User: How can a small protein cover a surface where oily leucines lie among acidic side chains and an arginine? The target is a DUF6514 family protein from Dysosmobacter, possibly one domain of it, and the minibinder has 94 residues.

Target: MEKSLAGIAWCKGNPVHYYLLTEELENELKLYGVSVSYLGETAQTRGLTLSYQGAMRLLDLLRRGTVTPVTACDVVMDWLLDQD

Starting binder: SKAKKYIEKFIEQIEKAIKKLEKLLKENEGNPYEQRVLKKKKKFFKKLKEKLEKGEVTAQDAVRLIAAFRALFGASISKSIIKLFYEFIEALAQ

Model: It has to bury the leucines without stranding charged groups away from water or a partner. Every structure and binding verdict here comes from computation rather than experiment. Each mutant is compared with the template, the best binder so far.

User: Is Glu8Ala/Arg36Tyr/Glu90Val an upgrade?

Model: Yes, a predicted upgrade, and it becomes the template. On binder helix 4, Glu90 packs against target Leu25, Glu26 and Leu29 and hydrogen-bonds to the Glu26 backbone. Valine keeps only the Glu26 and Leu29 packing, but removing an acid beside an acid may compensate. Binder positions 8 and 36 make no lasting contact, though their contribution cannot be separated.

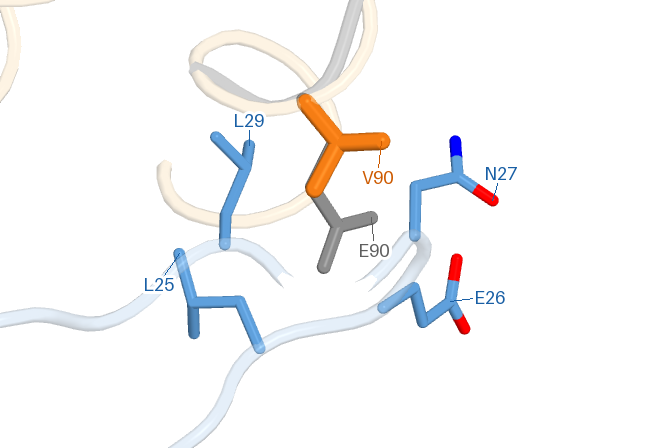
Glu90Val near target Leu25, Glu26 and Leu29, with the old side chain gray, the new one orange and target residues blue. Each close-up shows one of several predicted models, with close polar atoms joined by dashes; the text counts only contacts that most of the models share.

User: Does Lys47Arg/Ala59Leu/Val63Phe leave the target bound more firmly than the template does?

Model: No, far less firmly in the prediction, which finds no reliable pose. Val63, on binder helix 3, nestles among target Leu31, Leu48, Thr49 and Leu50, where a ring may not fit. The other substitutions alter a salt bridge to target Asp84 and a slight touch on Leu50.

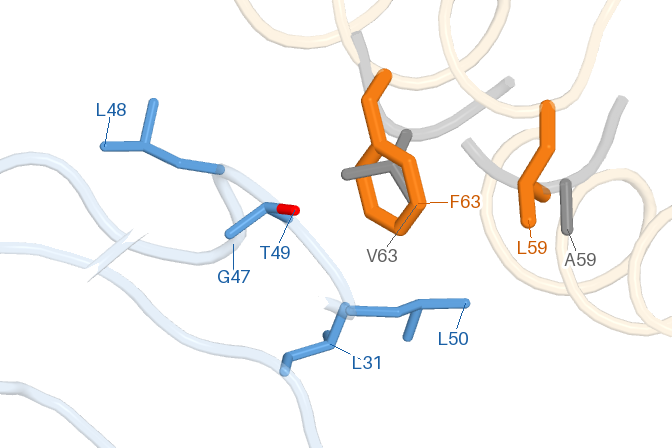
Val63Phe and Ala59Leu near target Leu31, Leu48, Thr49 and Leu50.

User: Would you expect Lys40Glu/Phe44Trp/Arg70Lys to destabilise the complex?

Model: Yes, it is likely destabilised severely. Lys40, on binder helix 2, pairs with target Asp78 and Asp82 and packs on Leu81. Glutamate loses all that and is plausibly repelled. Trp44 still meets target Leu81, while Lys70 drops the old arginine's close approach to target Arg46.

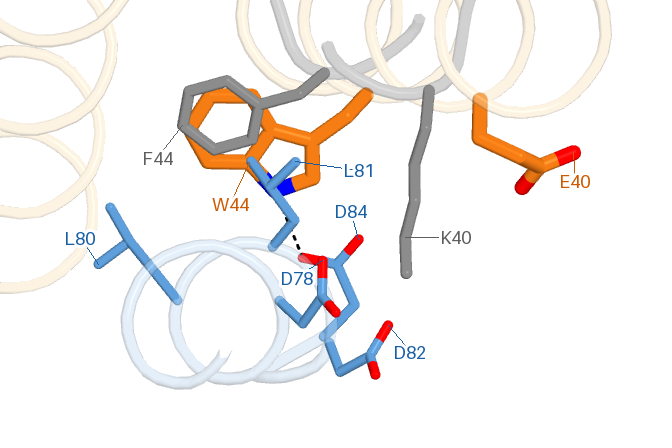
Phe44Trp and Lys40Glu near target Asp78, Leu81 and Asp82.

User: In which direction does Val63Phe/Arg64Ser/Val90Phe push binding?

Model: Sharply downward, by prediction, with no dependable pose. Rings replace both interface valines, and serine is probably too short to match Arg64, which packs on target Leu80 and Gln83, pairs with Asp84 and hydrogen-bonds to the Leu80 and Leu81 backbone.

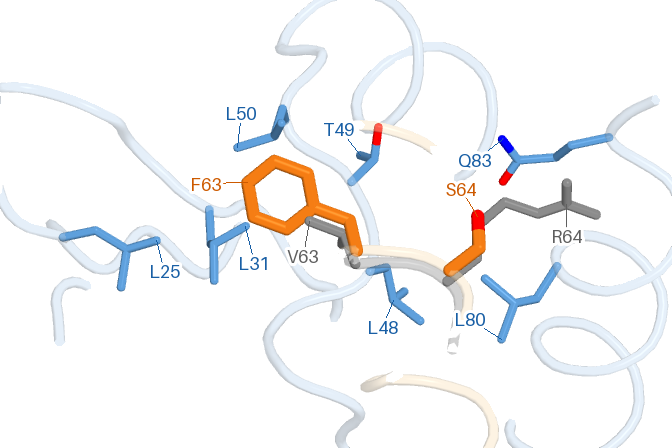
Val63Phe and Arg64Ser, laid onto the template's pose, near target Leu31, Leu48, Leu50 and Leu80.

User: Is Gln60Lys/Arg64Gln/Arg70Tyr likely to hurt the interaction?

Model: Yes, it likely hurts badly, and the pose becomes uncertain. Binder Gln60 hydrogen-bonds to target Thr49 and the Leu50 backbone. Lysine cannot accept hydrogen bonds, which may matter, but the changes at 64 and 70 could equally be responsible.

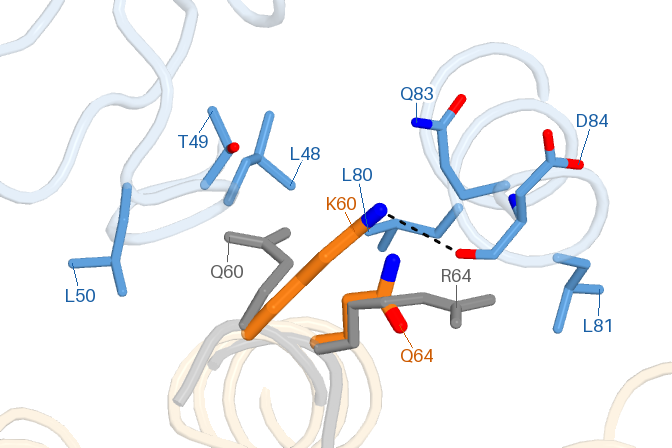
Arg64Gln and Gln60Lys near target Thr49, Leu50, Leu80 and Asp84.

User: Would the binder bind better or worse after Ala59Val/Ala71Thr/Ile89Asn?

Model: Much worse, the model suggests. Val59 and Thr71 turn glancing contacts into packing on target Leu50 and Met77, respectively. However, polar Asn89 gives up isoleucine's hold on Leu50, and binder Val63 and Arg64 lose their packing on target Leu48 and Leu80. The added bulk may unseat helix 3.

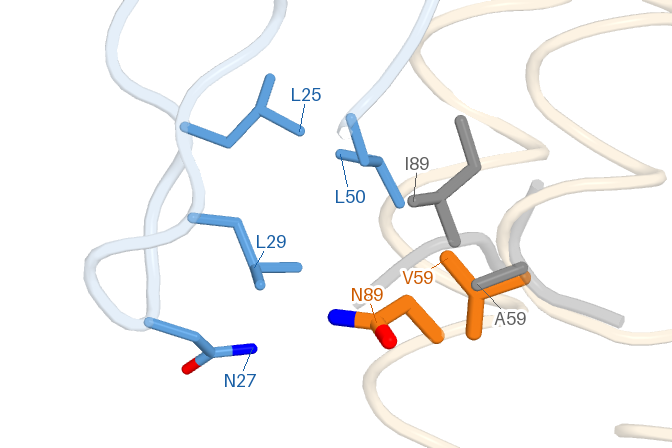
Ile89Asn and Ala59Val near target Asn27, Leu29 and Leu50.

User: Is Lys40Asn/Val63Tyr/Val90Phe an upgrade?

Model: No, a large predicted downgrade, without a trustworthy pose. Asn40 lacks the charge to pair with the target aspartates. This is also another loss of pose with a ring at binder position 63, suggesting tight space there, though that substitution never appears alone.

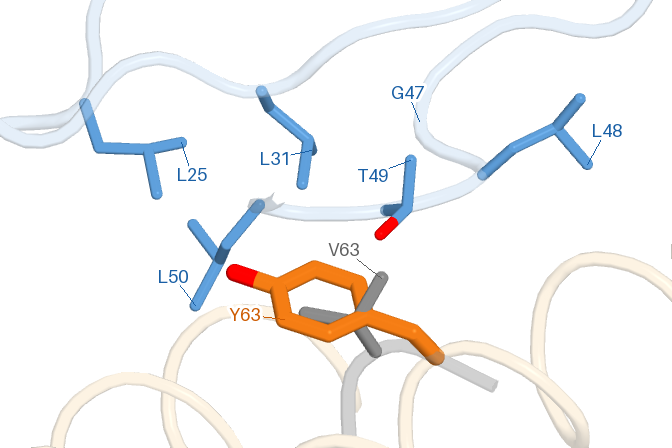
Val63Tyr near target Leu31, Leu48, Thr49 and Leu50.

User: Does Lys41Glu/Phe44Tyr/Ala93Phe give a firmer hold on the target?

Model: No, the computed hold is far weaker. Binder position 41 still grazes target Met77 and Leu81, 44 still packs on Leu81, and 93 on Leu29. Binder Ile89 does slip off target Leu50, but the contacts hardly explain so large a drop.

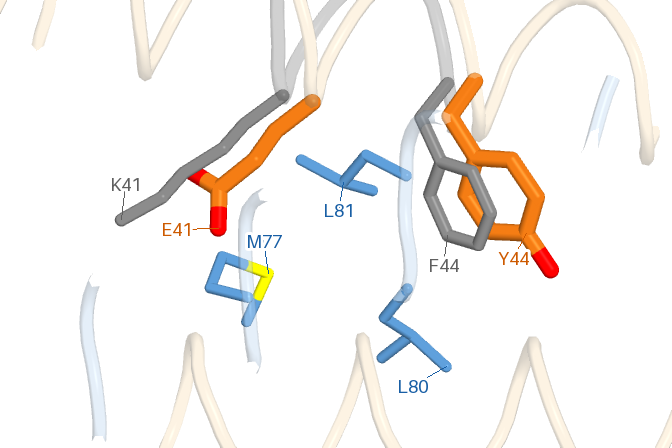
Phe44Tyr and Lys41Glu near target Met77, Leu80 and Leu81.

User: Would Ala67Glu/Arg70His/Tyr86Val destabilise the complex?

Model: Yes, probably greatly, and no convincing pose emerges. Binder Ala67 rests on target Leu80, where glutamate could bury a charge. Valine may also fall short of target Leu25 and Leu31, which Tyr86 covers. The effect of His70, near target Arg46, is unclear.

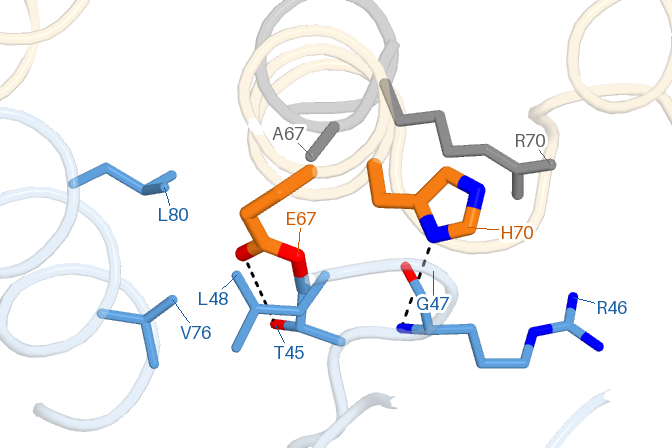
Ala67Glu and Arg70His near target Arg46, Leu48 and Leu80.

User: Which way does Ala62Ile/Arg64Gln/Tyr86Lys push binding?

Model: Steeply downward, as modelled. Of the arginine's contacts, Gln64 retains only packing on target Leu80. Lys86 keeps target Leu25 but loses Leu31 and brings positive charge near Arg46, a likely penalty. Binder position 62 stays out of contact.

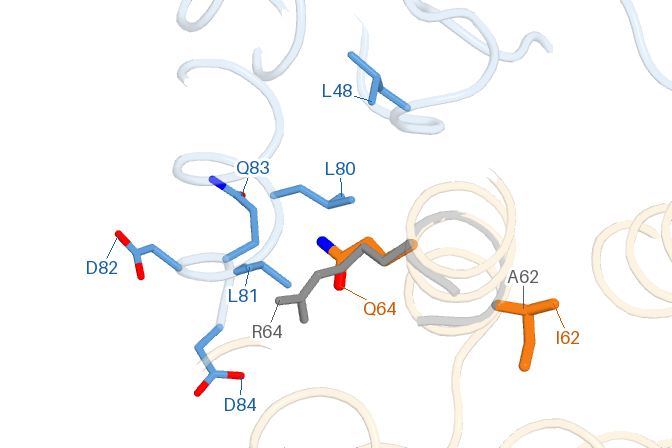
Arg64Gln and Ala62Ile near target Leu80, Leu81, Gln83 and Asp84.

User: Could you tell me whether Lys40Glu/Lys47Arg/Gln60His hurts the interaction?

Model: Yes, it likely does. Arg47 preserves the salt bridge to target Asp84, but Glu40 forfeits those to Asp78 and Asp82. His60 packs on target Leu50 without glutamine's hydrogen bonds. Either polar loss could account for the decline.

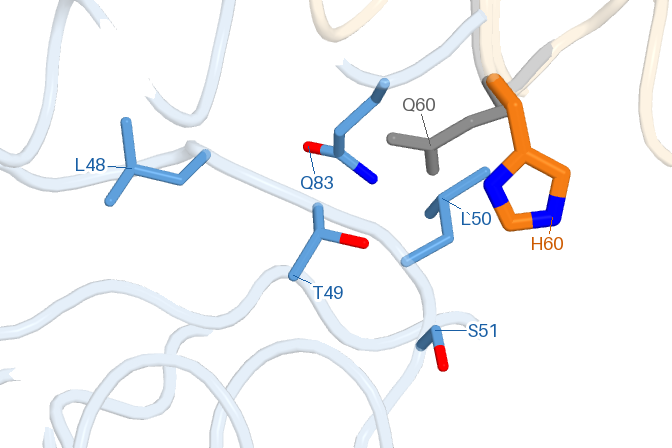
Gln60His near target Thr49, Leu50 and Ser51.

User: Is binding better or worse after Lys47Arg/Ala59Leu/Arg64Gly?

Model: Worse, according to the prediction. Arg47 pairs with target Asp84 and Leu59 packs on Leu50, but Gly64 only skims Leu48 and Leu80. Binder Ala67 and Ile89 also shift to different leucines. Since a pose survives with Arg47 and Leu59, suspicion for the earlier loss of pose falls on their companion, Val63Phe.

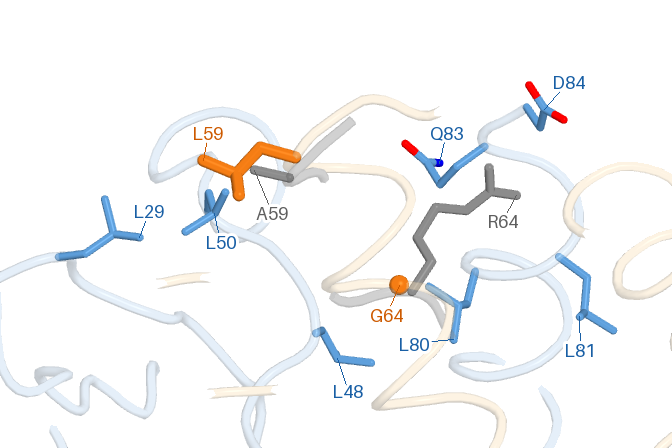
Arg64Gly and Ala59Leu near target Leu48, Leu50, Leu80 and Asp84.

User: Is Leu48Lys/Gln60Glu/Arg64His an upgrade?

Model: Yes, a computed upgrade, and this is the new template. Glu60 preserves the hydrogen bonds to target Thr49 and the Leu50 backbone, perhaps strengthening them with its charge. His64 still packs on target Leu80 and Gln83, so arginine's salt bridge and backbone bonds appear dispensable here. The binder's new Lys48 brushes target Gln83, its Lys41 gains packing on Met77, and its Ala67 leaves Leu80. No single substitution can be credited.

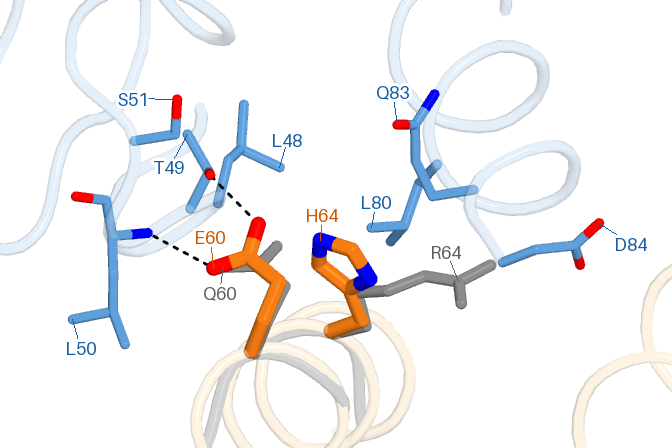
Arg64His and Gln60Glu near target Thr49, Leu50, Leu80 and Gln83.

User: Does Glu15Lys/Val37Met/Ala75Pro bind the target more firmly than this template?

Model: No, about as firmly, by prediction, so the template stands. Met37 reaches just far enough to graze target Asp78 and Leu81. Binder positions 15, in helix 1, and 75, in a loop, stay clear of the target.

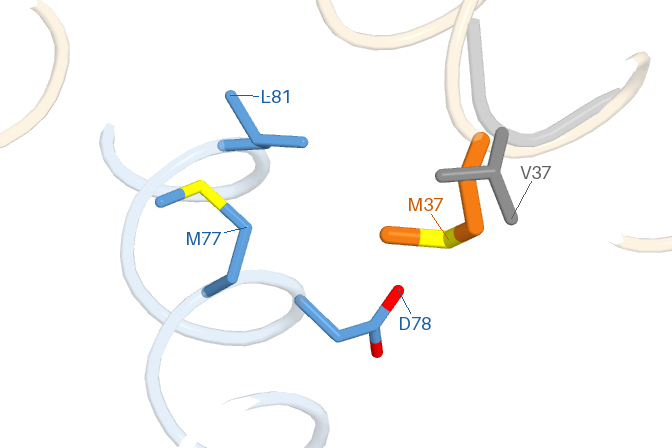
Val37Met near target Met77, Asp78 and Leu81.

User: Would you expect Tyr33Phe/Val37Met/Lys42Leu to destabilise the complex?

Model: No, stability likely stays about the same, and the template is retained. Met37 makes the same faint contact, while positions 33 and 42 of binder helix 2 have no steady partner before or after.

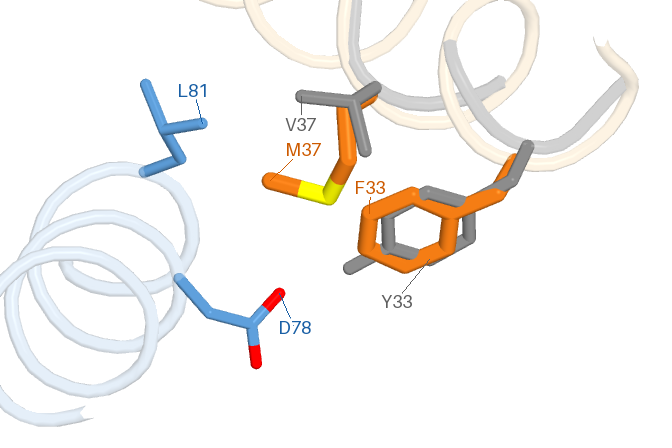
Val37Met and Tyr33Phe with target Asp78 and Leu81.

User: Where does Phe44Leu/Ala59Ser/Glu60Asp take binding?

Model: Far downward in the prediction. Asp60 keeps the charge but loses the hydrogen bonds to target Thr49 and Leu50, probably because it is shorter. Leu44 still packs on target Leu81, though binder Lys41 no longer does, and Ser59 remains marginal. New hydrogen bonds from binder Arg70 and Tyr86, to the target's Arg46 backbone and Glu23, apparently cannot compensate.

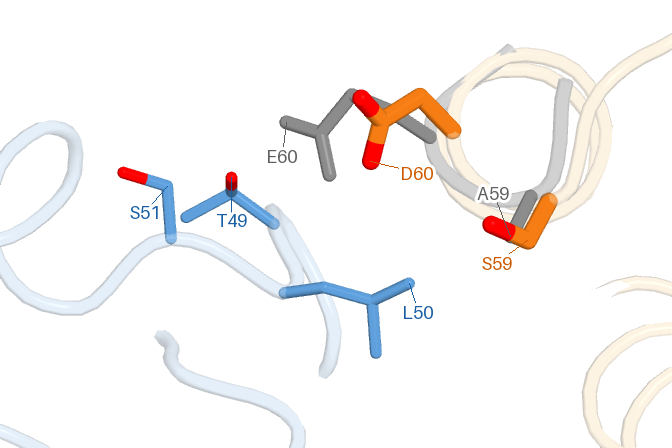
Glu60Asp and Ala59Ser near target Thr49, Leu50 and Ser51.

User: Is Lys40Leu/Tyr86Leu/Val90Ala likely to hurt the interaction?

Model: Yes, harm is predicted. Leu40 loses the salt bridges to target Asp78 and Asp82, Leu86 keeps Leu25 but misses Leu31, and Ala90 only grazes Glu26, Asn27 and Leu29. All are nonpolar, so oiliness without enough reach seems insufficient.

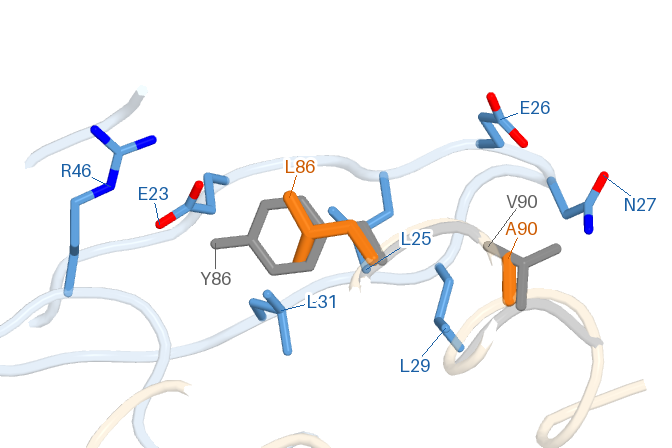
Tyr86Leu and Val90Ala near target Leu25, Glu26, Leu29 and Leu31.

User: Which design comes out best, and what does this target want?

Model: The best carries Glu8Ala/Arg36Tyr/Leu48Lys/Gln60Glu/Arg64His/Glu90Val. It is predicted to bind better than the start, with a confidently modelled interface.

Final binder: SKAKKYIAKFIEQIEKAIKKLEKLLKENEGNPYEQYVLKKKKKFFKKKKEKLEKGEVTAEDAVHLIAAFRALFGASISKSIIKLFYEFIVALAQ

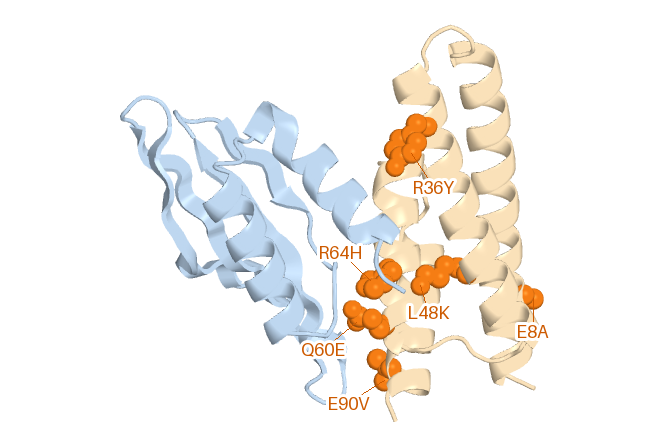
The final complex, with the target pale blue, the binder pale orange and side chains that differ from the start as orange spheres.

On binder helix 2, the predictions favor lysine at 40 for target Asp78 and Asp82, with Lys41 and Phe44 against Leu81. On helix 3, they favor glutamate or glutamine at 60 to reach target Thr49 and the Leu50 backbone, compact valine at 63 among the leucines, and a side chain at 64, such as histidine, that covers both Leu80 and Gln83. On helix 4, they favor Tyr86 across target Leu25 and Leu31, Ile89 on Leu50, and Val90 and Ala93 by Leu29.

They disfavor rings at binder position 63, losing the positive charge at 40, shortening 60, and putting polar side chains against the target's leucines at 67 or 89. Because substitutions always come in groups, each preference remains an inference.